# Fitting a minibinder to a threonyl-tRNA synthetase editing domain

The surface covered by the binder had an exposed strand edge, a neighbouring patch of aromatic side chains, and loops on either side. It belonged to a threonyl-tRNA synthetase editing domain-containing protein from the Microgenomates group.

Target sequence: MKGLIWNCKTVAWKNGEKLYKKKNNCLLVYICCESGDKGKQIKQTVRRIIQLNNKRYNKNKVIIFPFAHLSNNIMPGHHAKEIMLNISEMLQRTSSVSVMDFNVSKEVKIHLLPENKDVSYFSY

Starting binder, 71 residues: MTARERARRLLRELEEIAARIEERSPRRPGPLRIRVDYESPPDDPDRYYVYVYIKVYDPSDNDRDPLPLSE

The binder's second strand paired with the target's backbone from Lys106 to Leu112, while its helix reached from target Pro114 across Trp6 to His69. Every structure and binding outcome here was a prediction from a modelled interface, and nothing was measured. Each variant was built on the running best and compared with it.

## The loop after the strand

We begin with Y57P. Binder Tyr57, just past the paired strand, only grazed target Ser105. This variant was a keeper, predicted to bind the target better. Pro57 itself merely brushed target Val104 and Ser105, but binder Val56 now packed on Lys106, Pro59 on Asn103, and Ser25 hydrogen-bonded to His69, while a few other contacts faded. Proline restricts the backbone, so it may have helped by shaping the loop.

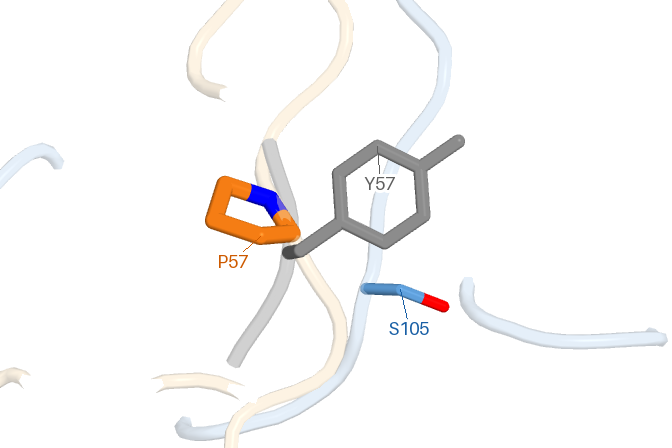
Y57P near target Ser105, with the old side chain gray, the new one orange and the target's residues blue. Dashes in these pictures mark polar contacts in a single prediction; the text goes by what most predictions agree on, which may be fewer bonds.

## The helix and its neighbours

Next came R24I+S60G. Binder Arg24, late in the helix, hydrogen-bonded to the backbone of target Leu70, and Ser60 by now had no steady contact. Following these edits, the binder was predicted to bind more strongly, and both were carried forward. Ile24 packed against target His69, Leu70 and Ser71, while Gly60 made no lasting contact. Compact nonpolar packing may have suited this loop better than a flexible arginine, though neither edit was tried alone.

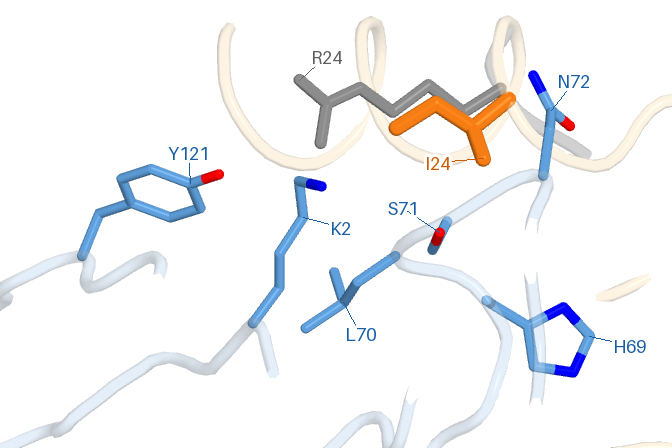
R24I with target Lys2, His69, Leu70, Ser71, Asn72 and Tyr121.

In L10R+R28Y, the binder's helical Leu10 had rested on target Leu112, Pro114, Asp118 and Val119. Its Arg28, in the following loop, had touched His69 and hydrogen-bonded to the Ala68 backbone. Afterwards, the modelled binder held on far more loosely than the running best did. Arg10 formed a salt bridge with Asp118 but gave up the packing, and Tyr28 kept only the His69 contact. An exposed charge pair probably could not repay those losses.

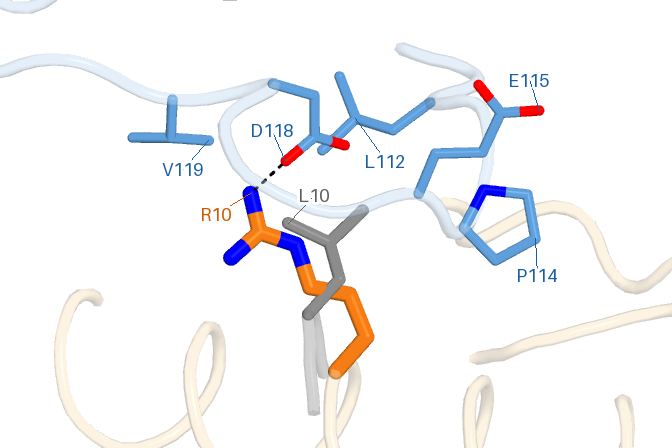
L10R with target Leu112, Pro114, Glu115, Asp118 and Val119.

A7L+Y51F changed binder Ala7, which scarcely reached target Pro114 from the helix, and Tyr51, which lay on target Lys109 and His111 from the strand. This variant was predicted to engage the target more strongly, and it became the running best. Leu7 packed on Pro114, as did binder Arg6, and binder Ile17 settled against target Leu4 and Trp6. Phe51 retained only His111. Fuller coverage of the proline ring was a plausible explanation, but the credit belonged to the pair.

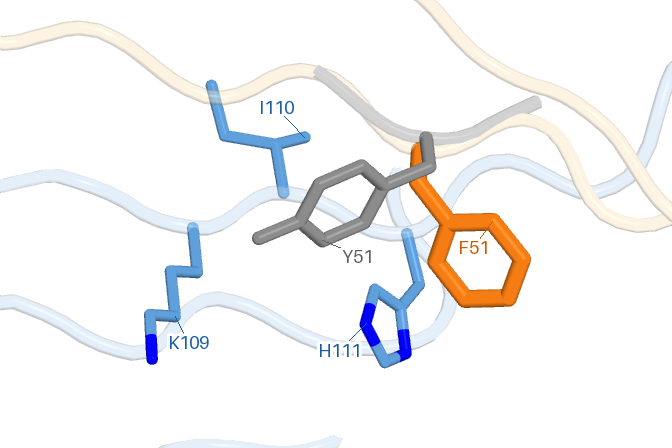
Y51F with target Lys109, Ile110 and His111.

## The strand against the aromatic patch

Now consider I54Q. Binder Ile54 packed against target Tyr30, Phe65 and Ile110, with its backbone hydrogen-bonded to Val108. When this edit was made, predicted binding went down sharply. Gln54 kept the backbone pairing and hydrogen-bonded to Tyr30, but all of the isoleucine's packing disappeared. A polar amide seemed a poor substitute for hydrocarbon in this greasy site.

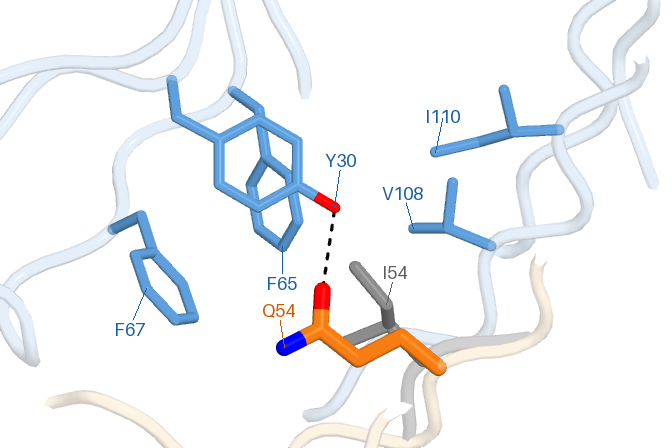
I54Q with target Tyr30, Phe65, Phe67, Val108 and Ile110.

I54Q+P59G combined the same edit with a change at binder Pro59, which rested on target Asn103. This variant was one to drop, with worse predicted binding than the running best. Gln54 again bonded to Tyr30, this time also touching Phe67, and Gly59 had no steady contact. The decline was smaller than with I54Q alone, but the lost isoleucine packing remained the likely cause.

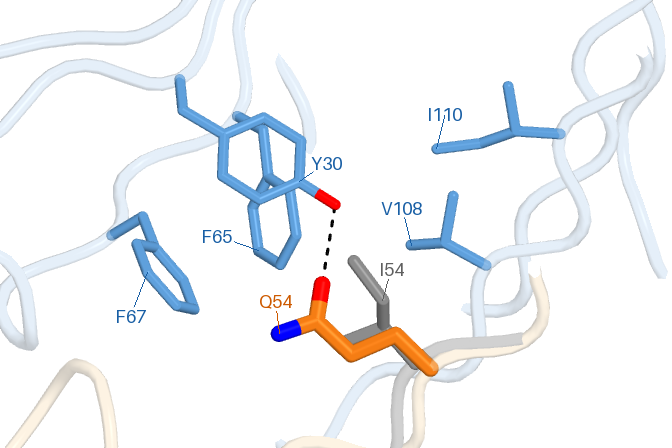
I54Q, from I54Q+P59G, with target Tyr30, Phe65, Phe67, Val108 and Ile110.

V52A shortened binder Val52, which packed on target Trp6 and Ile110 and paired with the Ile110 backbone. Following this edit, the binder was expected to bind more weakly, so valine stayed. Ala52 kept the same partners, although binder Ile24 and Arg28 lost their packing on His69. Alanine presumably filled the space less well, and it also favors strands less than valine does.

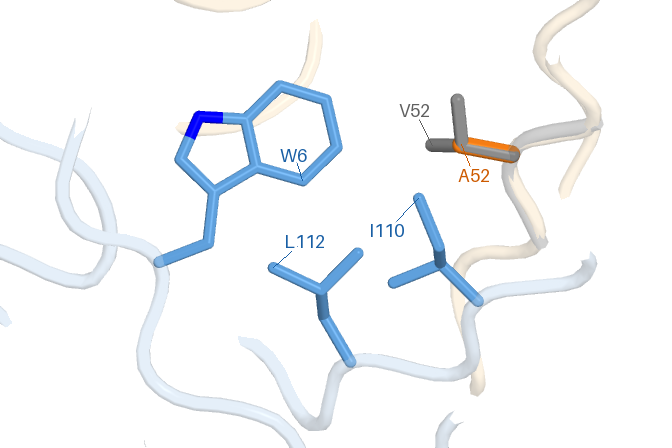
V52A with target Trp6, Ile110 and Leu112.

## Along the helix face

R9H+L14T altered two helix residues. Binder Arg9 hydrogen-bonded to target Asn116, and Leu14 packed on target Trp6 and Leu112. After these edits, the predicted hold was far looser than that of the running best. The model could not place the binder reliably, so there were no new contacts to interpret. A small, polar threonine may have undermined the hydrophobic face, but histidine could also have contributed.

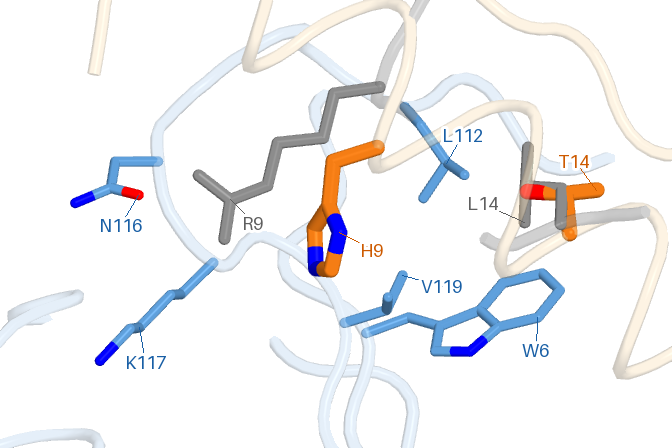
R9H+L14T with target Trp6, Leu112, Asn116, Lys117 and Val119.

For I21E+P59N, the binder's helical Ile21 had packed on target Phe67 and Leu70, and Pro59 on Asn103. The modelled variant engaged the target far less strongly than the running best did. The binder shifted, Glu21 touched His69 instead, Asn59 found no steady partner, and binder Arg6 came away from Pro114 and Glu115. A carboxylate was probably unwelcome against phenylalanine and leucine, though its effect was not isolated.

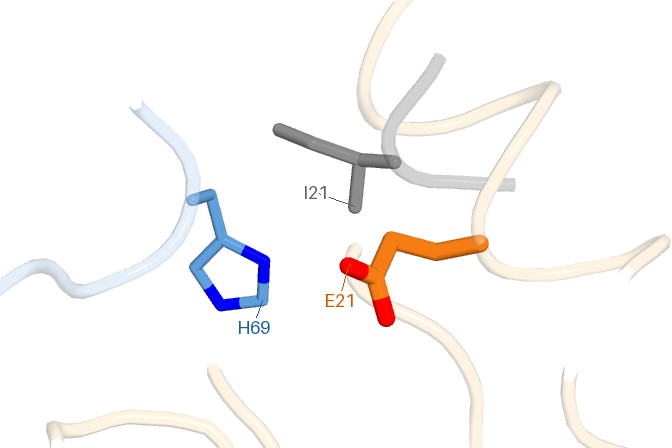
I21E with target His69, the old binder laid onto the new pose.

L7Y+V50I enlarged two binder residues that both touched target Pro114. Leu7 came from the helix, and Val50 came from the strand, where it also packed and paired with target Leu112. With these edits, computed binding fell steeply. Tyr7 and Ile50 kept the same partners, but binder Arg6 and Tyr48 lost their contacts with Pro114. The added bulk may have crowded this corner and displaced the neighbours.

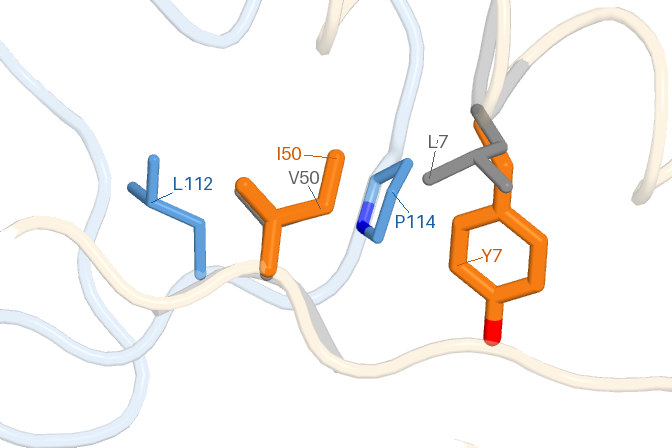
L7Y+V50I with target Leu112 and Pro114.

## The tail and the rim

R64Q changed a residue in the binder's tail, Arg64, which just skimmed target Asn103. The prediction was no gain, no loss, and the running best stood. Gln64 hydrogen-bonded to the backbones of target Cys33 and Met75, made a backbone bond to Gly77, and packed on Ala80. These new contacts did not explain the flat result.

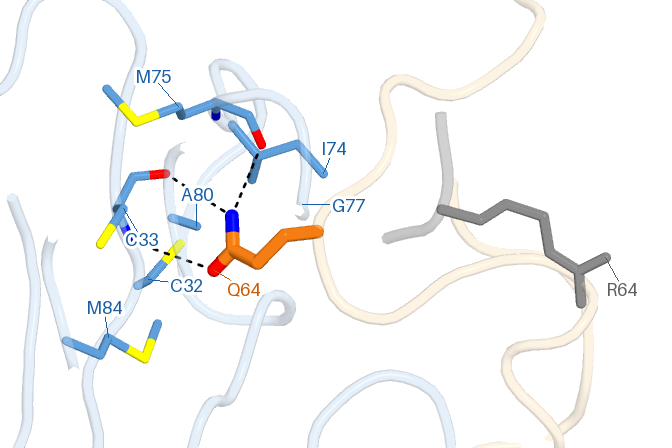
R64Q with target Cys32, Cys33, Ile74, Met75, Gly77, Ala80 and Met84, the old binder laid onto the new pose.

D63G removed the side chain of binder Asp63, which had no steady target contact. Following this edit, the binder was predicted to bind about as strongly as before, and the edit was left behind. Gly63 also stayed clear of the target, suggesting that this position contributed little.

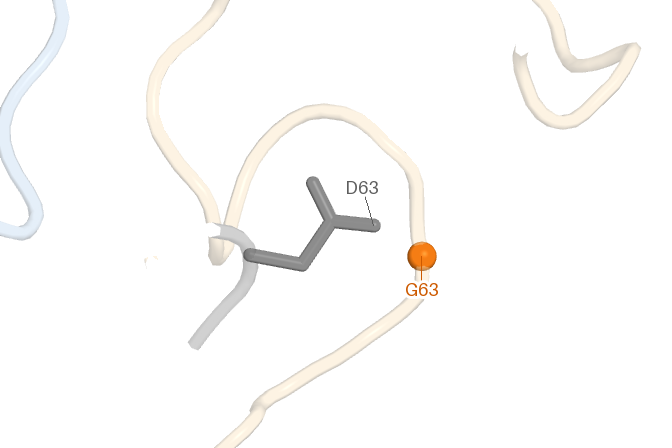
D63G, the old binder laid onto the new pose, with no target residue close enough to draw.

In D58A+N62Q, binder Asp58 had brushed target Asn103, Val104 and Ser105, and Asn62 had packed on Ala68 and Ala80. The modelled binder held on about as tightly as the running best did, so neither edit was kept. Ala58 packed on Val104 and Ser105, Gln62 lost contact, and binder Val56 no longer packed on Lys106. These exchanges may all have been minor.

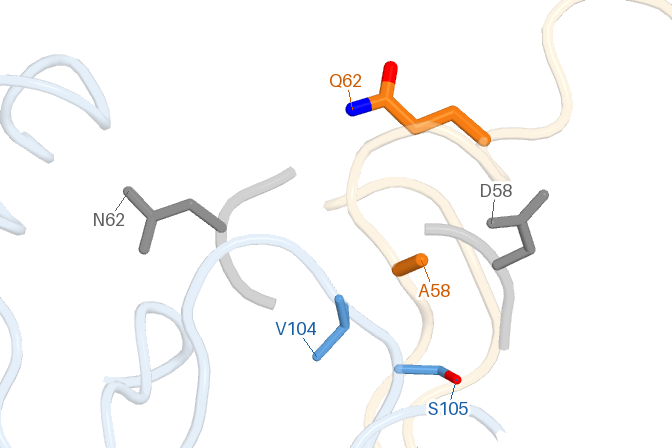
D58A+N62Q with target Val104 and Ser105, the old binder laid onto the new pose.

N62Q was then tried alone, lengthening the binder asparagine that lay against target Ala68 and Ala80. This variant was predicted to engage the target about as strongly as the running best, which remained in place. Gln62 again had no steady partner, so the asparagine's contacts appeared dispensable.

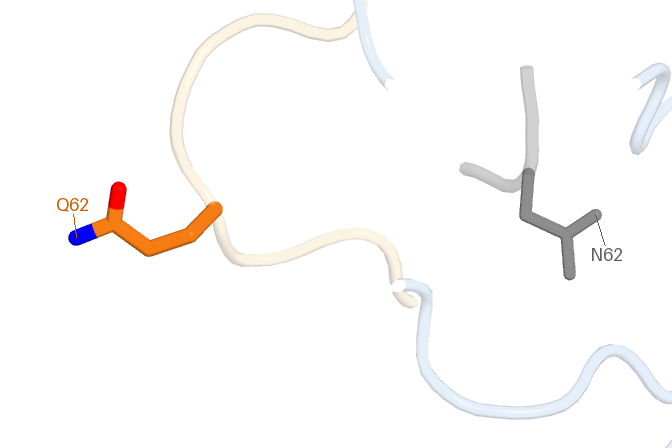
N62Q, the old binder laid onto the new pose, with no target residue close enough to draw.

Y49M+D61E changed binder Tyr49, on the strand against target Leu113, and Asp61, which grazed target Ala68. With these edits, predicted binding stayed put, and they were not adopted. Met49 still packed on Leu113, while Glu61 made no lasting contact. Methionine apparently offered the leucine a comparable nonpolar surface.

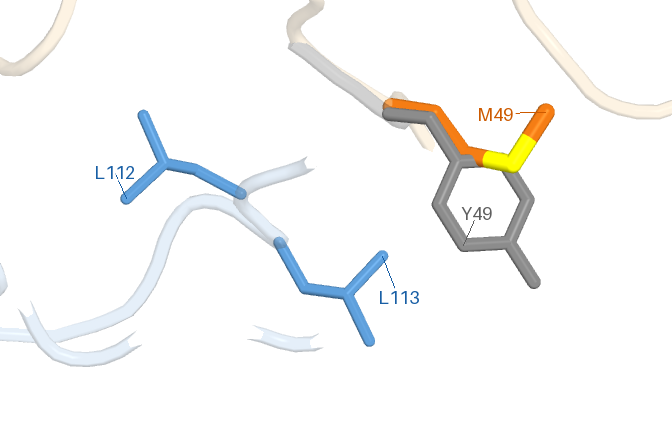
Y49M with target Leu112 and Leu113.

## Opposite ends of the interface

In R28N+V50A, binder Arg28 had packed on target His69 and by now hydrogen-bonded to the Ser71 backbone. Val50 had paired with target Leu112 and packed on it and Pro114. This variant was dropped, with far worse predicted binding. No trustworthy placement emerged. Shortening both side chains may have loosened two distant anchors at once, but their shares could not be separated.

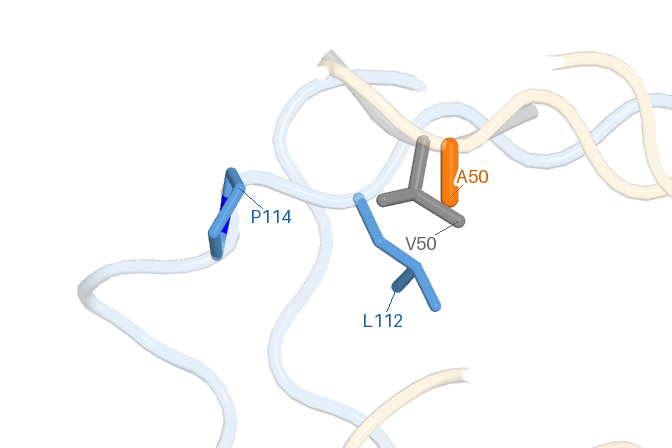
V50A with target Leu112 and Pro114.

## What this surface wants

The overall best design carried A7L+R24I+Y51F+Y57P+S60G. It was predicted to bind far better than the start, and its interface was modelled with confidence.

Final binder: MTARERLRRLLRELEEIAARIEEISPRRPGPLRIRVDYESPPDDPDRYYVFVYIKVPDPGDNDRDPLPLSE

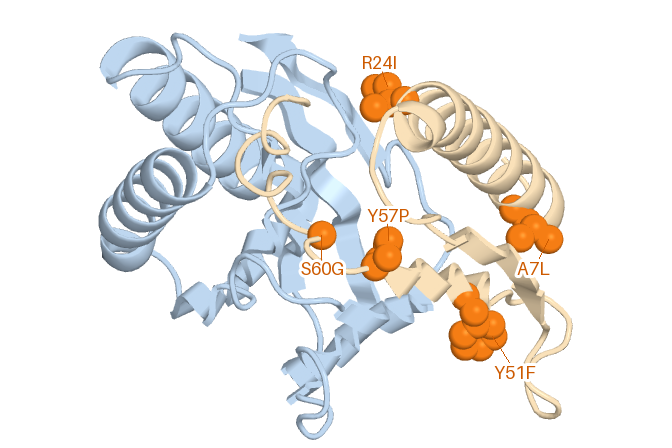
The whole final complex, with the target pale blue, the binder pale orange and side chains that differ from the start as orange spheres.

The predictions favored a binder strand paired with target Lys106, Val108, Ile110 and Leu112, carrying branched nonpolar side chains at positions 50, 52, 54 and 56. Single edits gave the clearest evidence: Ile54 suited the patch around target Tyr30 and Phe65, Val52 suited Trp6 and Ile110, and proline helped at 57, just beyond the strand.

They also favored a hydrophobic helix face, although that evidence came from paired edits. Binder Leu7 and Leu10 covered target Pro114, Leu14 covered Trp6 and Leu112, and Ile21 and Ile24 covered the loop from Phe67 to Ser71. Arg28 lay beside them, and both variants that replaced it fared poorly. Position 49 accepted tyrosine or methionine, and the tail edits at 61 to 64 made little difference.

The modelled results argued against polar or charged replacements at binder positions 10, 14, 21 and 54, against shrinking the strand's valines at 50 and 52, and against enlarging 7 and 50 together. Where nonpolar packing was given up, a new hydrogen bond or salt bridge did not restore predicted binding.